Q: A lone aspartate sits among the leucines and isoleucines of one helix in this site on bacterial 3-oxoacyl-[acyl-carrier protein] reductase. The target sequence is: MTEQFSVEHRTVLVTGAGGGIGSAIANAFRQGGANVLATDANVENLRDILTRLPHGNGILPMSMDVSREDDVGRVLDEIAKRFGRLDVLVNNAGIKSAQPLLTGDAEKIEKTIQINSVAVLRCAKQAIERFMKSKGGRIVNVGSSLSSQGAVFNYQAGGADYCLSKAIVHDVTKLLAYECAPLKINVNAIAPGIIDTPMHGRPREETEARHSGRIPLGRVGQPEDIAGLAVFLASPAASYMTGQIVHVNGGMLMNG

The starting minibinder is: SKSLRELLKEAWNSKPSFEDKIAAAIIAAVRYFIKNRKGVEFDFSLISRILSALRSFFRSKLS

Folding the sequences together gives this model.
């Protein structure tokens, strides 16, 4: 891999790595020679998933609840102990929710915002402290194309509170990018479309049948379709990119 | 009852760091609009109102 695309020897934290997208991102960074610490609230599930990934044996798993500031701090301290630095934060942790905003359970709506949106800021705050010691860093947030569509109804993918939570992630990405630019920290988001993952709660064939006819490329995405962009955004080749929301959705949504 | 502007200002001022200020404002806005959701017809209409209010508020803090 050429130097400008290389993440070799970079230290990467991936949150929510027990899901399909998160595990693919962790695997892709490890394939690139990065030191990868992967986290999930369900660490036993994460360990199991890592046994099935081509590069999973080189990935360090840890339990982390992104909504708990103490957990985030503990994981970042372990990264400092084991690797001496932090270079990349991938905020991928999230939950699905199907709460309508007008009639839904307020506690469930707030939980969705806390996990999918506020946790991005909490993880970023502590990562920025470590990046300042390293004189730079990268934050890659996983949003959603659904949040940018607004009026397109894909309620089975997460509902209105999920769409709000990911729209907030996109705006937070821009705010953090502005604030962090003087610190040499680039902040960008990936906005996936319909990706074949266990998070849908369906067999792959059923997910494909539901969505492929609406996607210009004629298929749903795979976690690997997202993972390569995450690695690119962390590489020197993306050094002039900050505050950007990059949609990866097979042409389902086209923004200018 | 307090206006959304007052609640956002209080939430923002209750935290010391930029990241925590943003987090507090987001939660305050979400709580406000959920509490006052009677009469709003569509979930995406409420989403748009929350985002518009947050964007307006954040612009005022960046200027």
């Amino acid at each position: 891999m050429t130097e400008q695309f290389s993440v070799e020897h970079r230290t990467v934290l991936v949150t929510g790595a027990g899901g399909g997208i998160g595990s693919a991102i962790a695997n892709a960074f490890r394939q690139g020679g990065a030191n990868v610490l992967a986290t999930d609230a369900n660490v036993e599930n994460l360990r199991d998933i890592l046994t099935r990934l081509p590069h999973g044996n080189g990935i360090l798993p840890m339990s982390m609840d992104v909504s708990r500031e103490d957990d985030v701090g503990r994981v970042l301290d372990e990264i400092a102990k084991r690797f001496g630095r932090l270079d990349v934060l991938v905020n991928n942790a999230g939950i699905k929710s199907a709460q309508p905003l007008l009639t839904g359970d307020a506690e469930k709506i707030e939980k969705t915002i806390q996990i999918n949106s506020v946790a991005v800021l909490r993880c970023a705050k502590q990562a920025i402290e470590r990046f300042m010691k390293s004189k730079g860093g990268r934050i890659v947030n996983v949003g959603s194309s659904l949040s940018s569509q607004g009026a397109v109804f894909n309620y089975q993918a997460g509902g209105a509170d999920y769409c709000l939570s990911k729209a907030i992630v996109h705006d937070v990405t821009k705010l953090l990018a502005y604030e962090c630019a003087p610190l040499k920290i680039n902040v960008n988001a990936i906005a996936p479309g319909i990706i074949d993952t266990p998070m849908h709660g369906r067999p792959r064939e059923e997910t494909e049948a539901r969505h492929s006819g609406r996607i210009p490329l004629g298929r749903v995405g795979q976690p690997e379709d997202i993972a390569g962009l995450a690695v690119f955004l962390a590489s020197p080749a993306a050094s002039y990119m900050t505050g950007q929301i990059v949609h990866v959705n097979g042409g389902m949504l086209m923004n200018g | 009852s307090k206006s959304l502007r007052e609640l956002l200002k209080e939430a923002w001022n209750s935290k010391p760091s930029f990241e925590d200020k943003i987090a507090a404002a987001i939660i305050a806005a979400v709580r406000y609009f959920i509490k006052n959701r009677k009469g709003v017809e569509f979930d995406f209409s409420l989403i748009s109102r929350i985002l518009s209010a947050l964007r307006s508020f954040f612009r005022s803090k960046l200027s």

How do they meet?

A: Every structure and outcome here comes from computational prediction, not measurement. That aspartate, target D171, pairs with binder R55. The binder's second helix lies along target I113, V118 and L121, with salt bridges to E110 and K125, while its third covers target L101, L164 and L175.

Q: What do the binder replacements V30T and I34Y do?

A: They are predicted to be strongly deleterious. In the second helix, V30 rests on target I113, and I34 on A106 and I109. The variant has no reliable placement; added polarity and bulk may suit this nonpolar patch poorly.

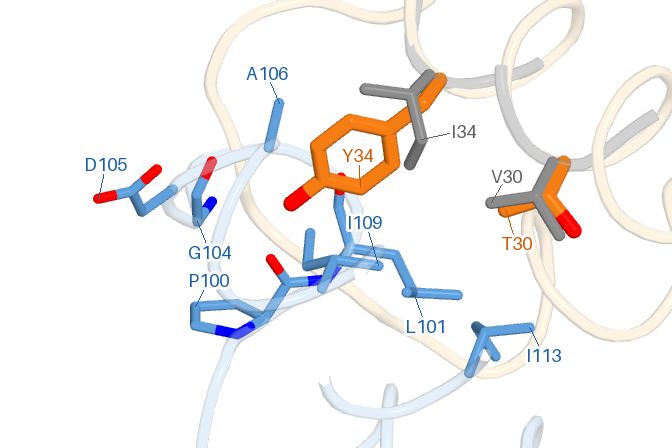
V30T and I34Y overlaid on the earlier pose near target A106, I109 and I113, with old side chains gray, new ones orange and target residues blue. In every panel, a dashed line is a polar contact in that particular model; a bond that most other predictions lack is treated as absent in the text.

Q: And D20S with R31K?

A: That pair is predicted to be deleterious. D20 and R31 form the salt bridges to target K125 and E110. Serine lacks the charge and lysine has less reach, which could weaken both, though the new pose is uncertain.

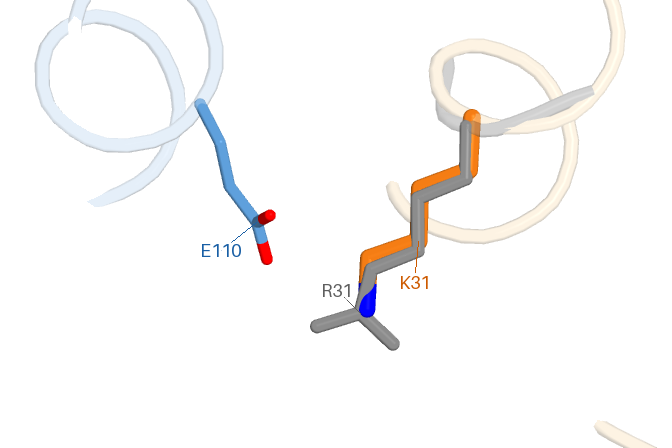
R31K overlaid on the earlier pose beside target E110.

Q: How about R31Q, F44Q and I47W?

A: The prediction is strongly deleterious, with no dependable pose. R31 loses its charge, while in the third helix F44 had touched target G150 and Y155, and I47 had met L101, A160 and L164. Tryptophan may be too large there.

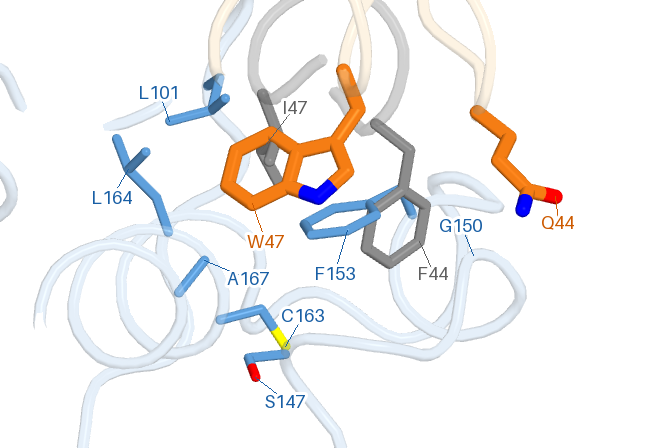
I47W and F44Q near target L101, G150 and L164.

Q: What comes of R31N with D43W?

A: These are also expected to be strongly deleterious. Binder D43 hydrogen-bonds to the backbone of target L101 and L102, which tryptophan cannot do in the same way, and asparagine cannot keep the salt bridge to target E110. The new contacts are unresolved.

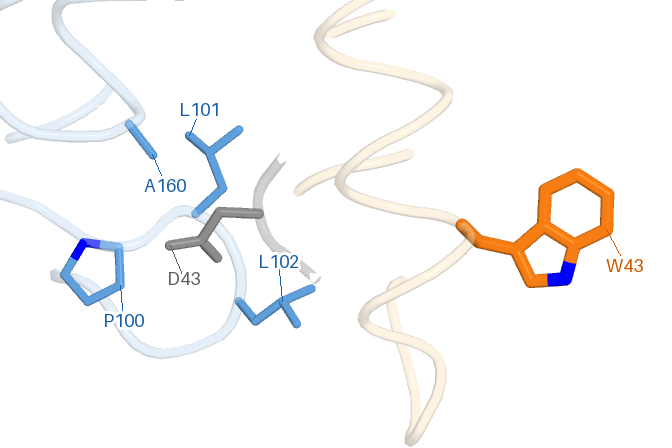
D43W overlaid on the earlier pose by target P100, L101 and L102.

Q: And I27H, D43L and R55K?

A: Together they are predicted to be highly deleterious, leaving the pose in doubt. Histidine brings polarity where I27 lay against target I113, Q114 and V118, and leucine lacks D43's hydrogen-bonding group. K55 retains the charge that faced target D171.

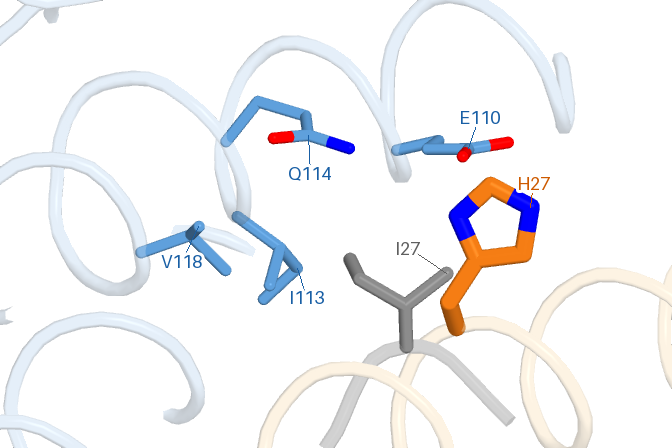
I27H overlaid on the earlier pose among target I113, Q114 and V118.

Q: What about I26F, V40L and F44L?

A: Strongly deleterious, by prediction. I26 had touched target I168, loop residue V40 had touched L102, and F44 had met G150 and Y155. All stay hydrophobic, so shape may matter, but no trustworthy pose shows how.

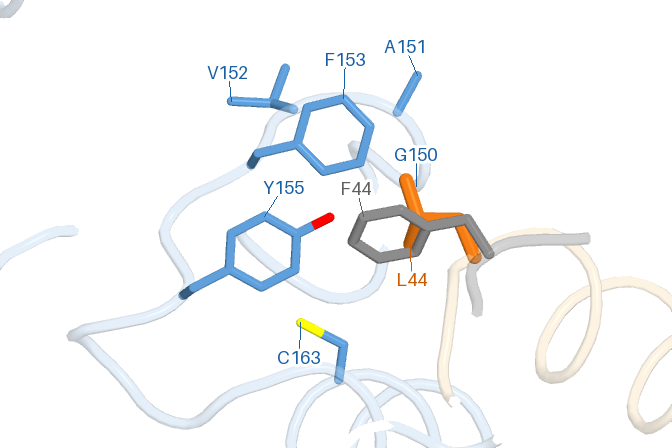
F44L overlaid on the earlier pose near target G150 and Y155.

Q: How do E19I, R37S and L62M fare?

A: They are predicted to be strongly beneficial, and this becomes the working design. Early in the second helix, E19 touched only target K125, whereas I19 also reaches L121 and L176. S37 gives up arginine's hydrogen bonds to the target loop backbone, and M62 keeps the contact with target Y178. Burying more nonpolar surface at 19 is a plausible reason, though that replacement is not isolated.

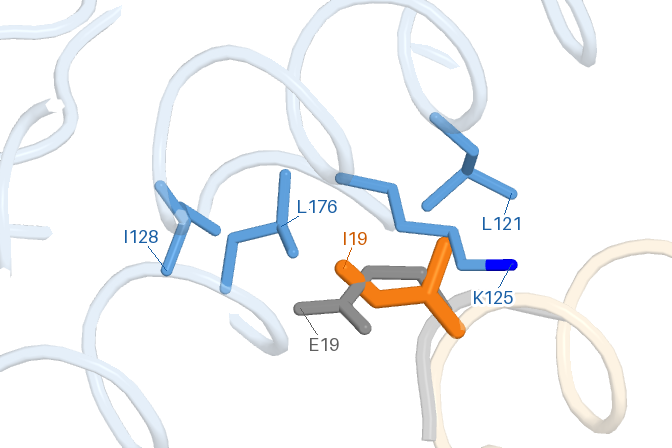
E19I among target L121, K125, I128 and L176.

Q: From there, what do A23V, I26M and I27S do?

A: The set is predicted to be strongly deleterious, with no settled pose. A23 had grazed target V118 and L121, I26 had met I168, and I27 had covered E110, Q114 and V118. Serine probably leaves that last patch exposed.

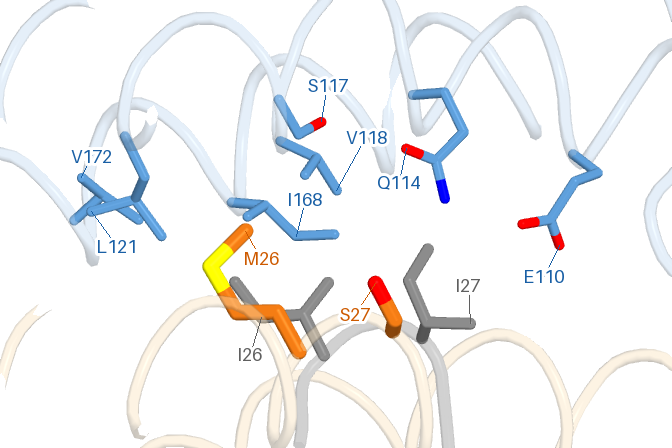
I26M and I27S near target Q114, V118 and I168.

Q: And I22V with L54I?

A: The predicted effect is strongly deleterious. I22 spans target L121 and L175, but the shorter valine reaches only L121. I54 gains target I168, where leucine had no steady partner. Lost reach, or isoleucine's lower helix propensity, may outweigh that gain.

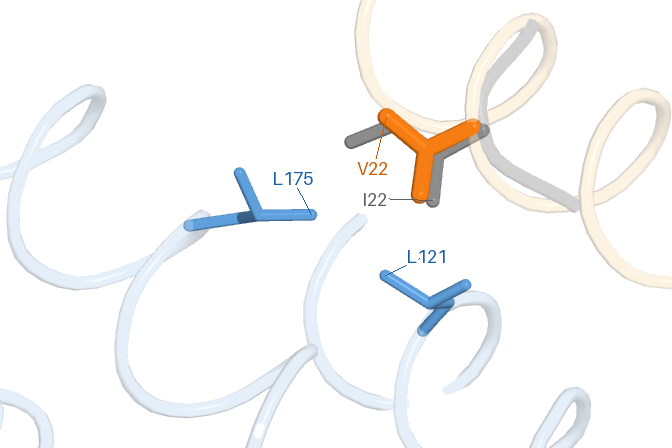
I22V beside target L121 and L175.

Q: What about R31N, L51E and F58W?

A: These are computed to be highly deleterious. N31 loses the salt bridge to target E110. L51 lay on target L164 and A167; glutamate keeps only A167 and sits near target D171, where like charges probably repel. W58 still meets target L175.

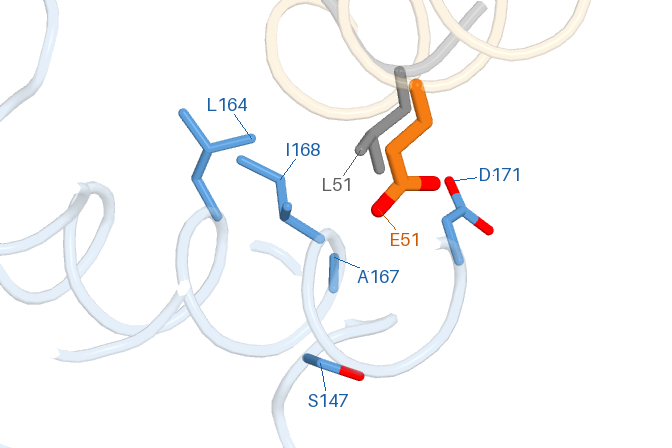
L51E near target L164, A167 and D171.

Q: How does I19E with V30I turn out?

A: It is predicted to be strongly deleterious, and the pose is unclear. Restoring glutamate plausibly forfeits I19's contacts with target L121 and L176, although a larger residue against target I113 could also contribute.

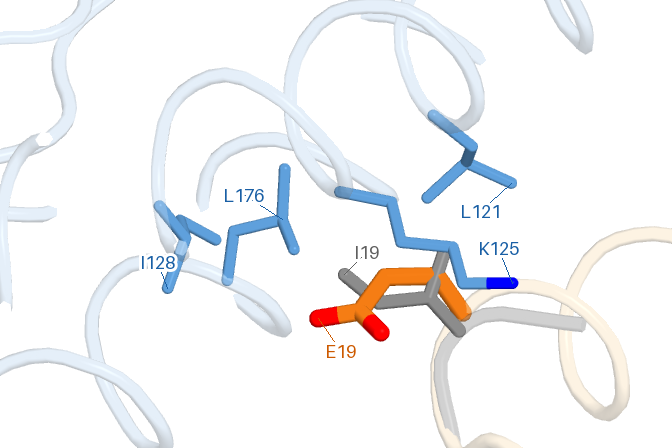
I19E overlaid on the earlier pose near target L121, K125 and L176.

Q: And I19Y with A23V?

A: Deleterious, according to the prediction. Y19 trades target L121 for I128, and V23 presses on target V118 and L121. Meanwhile binder D20 stops packing against K125 and I27 leaves Q114, suggesting that the added bulk displaces the helix.

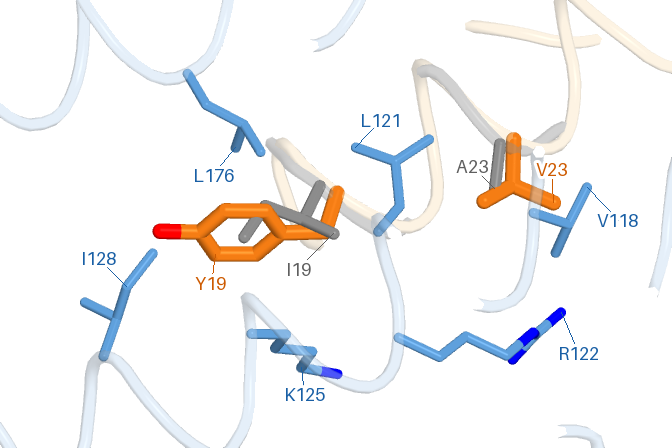
I19Y and A23V near target V118, L121, K125 and I128.

Q: What happens with I27F and R55K?

A: A strongly deleterious effect is predicted. F27 exchanges target V118 for I113, while K55 keeps the salt bridge to D171. Binder A23 and I26 gain contacts, but F18, I19 and D20 lose packing against target E179, L176 and K125 respectively. The ring may lever that end of the helix away.

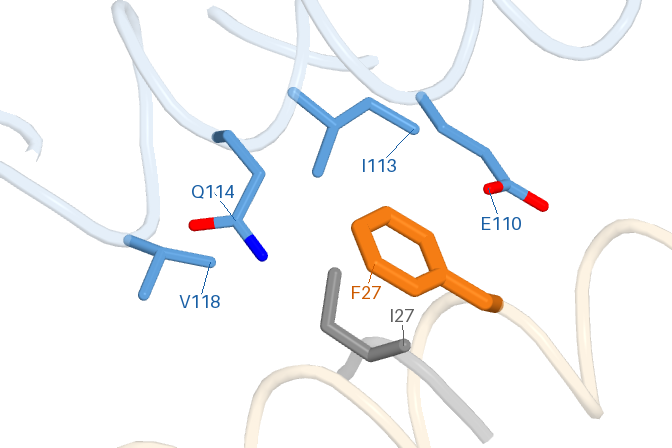
I27F among target E110, I113, Q114 and V118.

Q: How about I19M, A23T and F44L?

A: That design is predicted to be strongly deleterious. M19 adds target I128, T23 settles on V118, and L44 meets V152 where phenylalanine only brushed A151. Binder I27 loses target Q114, but the contacts do not readily explain so large a drop.

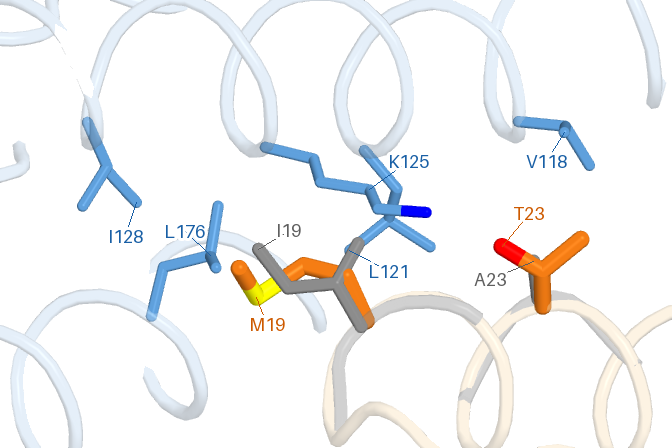
I19M and A23T near target V118, L121 and I128.

Q: And F18V, D20Q and I47V?

A: They are expected to be highly deleterious, without a credible pose. F18 had rested on target E179, D20 had paired with K125, and I47 had met L101, A160 and L164. Smaller side chains and a lost charge could each contribute.

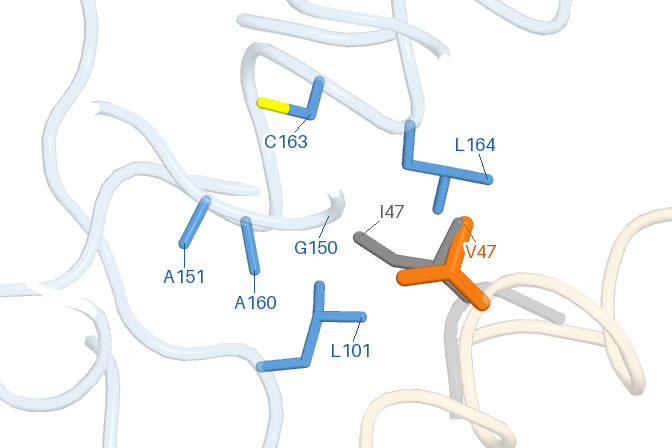
I47V near target L101, A160 and L164.

Q: What comes of F18L with E41K?

A: The pair is predicted to be beneficial, and both join the working design. L18 lies against target E179 as phenylalanine did, loop position 41 still only skims target L102, and binder M62 loses target Y178. These contacts leave the gain unexplained.

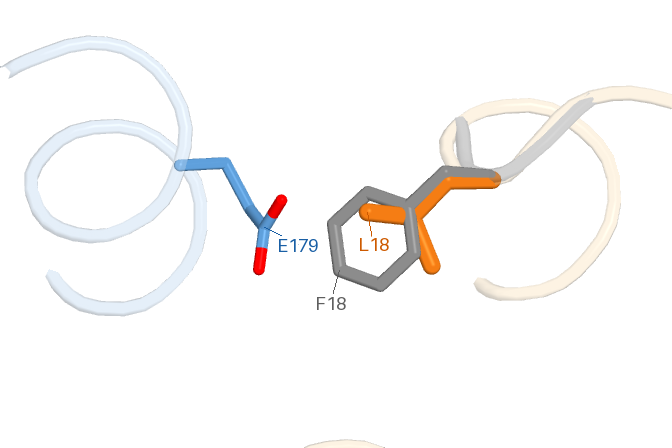
F18L beside target E179.

Q: What about S45N with I47V?

A: This is predicted to be neutral, so it is not kept. Neither residue at 45, in the third helix, steadily touches the target. V47 retains target L164 but loses L101 and A160, a trimming apparently tolerated here.

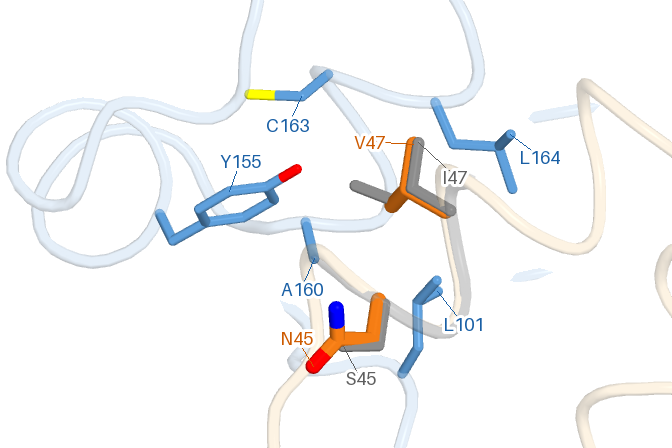
I47V and S45N with target L101, A160 and L164.

Q: And S45N with L46Q?

A: The prediction is again neutral, and the working design stands. Q46 lies against target L101 and L102 as leucine did, perhaps through its methylene groups. N45 stays off the interface, and binder I34 gains target A106.

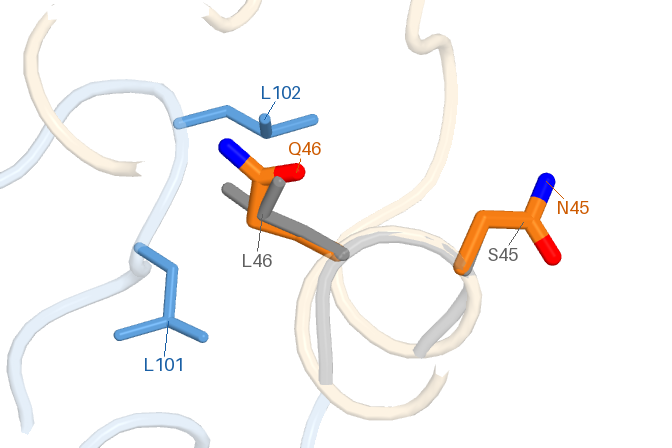
L46Q and S45N with target L101 and L102.

Q: Which design comes out best overall?

A: The one carrying F18L, E19I, R37S, E41K and L62M, predicted to be far better than the start: SKSLRELLKEAWNSKPSLIDKIAAAIIAAVRYFIKNSKGVKFDFSLISRILSALRSFFRSKMS

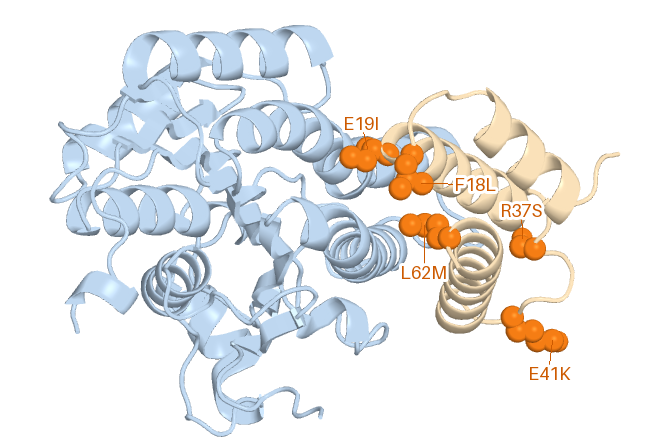
The final complex, with the target pale blue, the binder pale orange and side chains that differ from the start as orange spheres.

Q: So what does this target want from a binder?

A: The predictions favor a closely fitted aliphatic face. In the binder's second helix, I19 and I22 cover target L121, L175 and L176, I26 meets I168, and I27, V30 and I34 follow the target helix from V118 to I109. In the third, I47, I50 and L51 gather around target L164, and F58 covers L175.

They also favor keeping the polar anchors: binder D20 opposite target K125, R31 opposite E110, R55 opposite D171, and D43 against the backbone of L101 and L102.

They disfavor designs that remove those anchors, enlarge A23, shorten I22, make position 27 polar or aromatic, or put an acid at 19 or 51. Because the replacements come in groups, each of these single-position lessons remains an inference.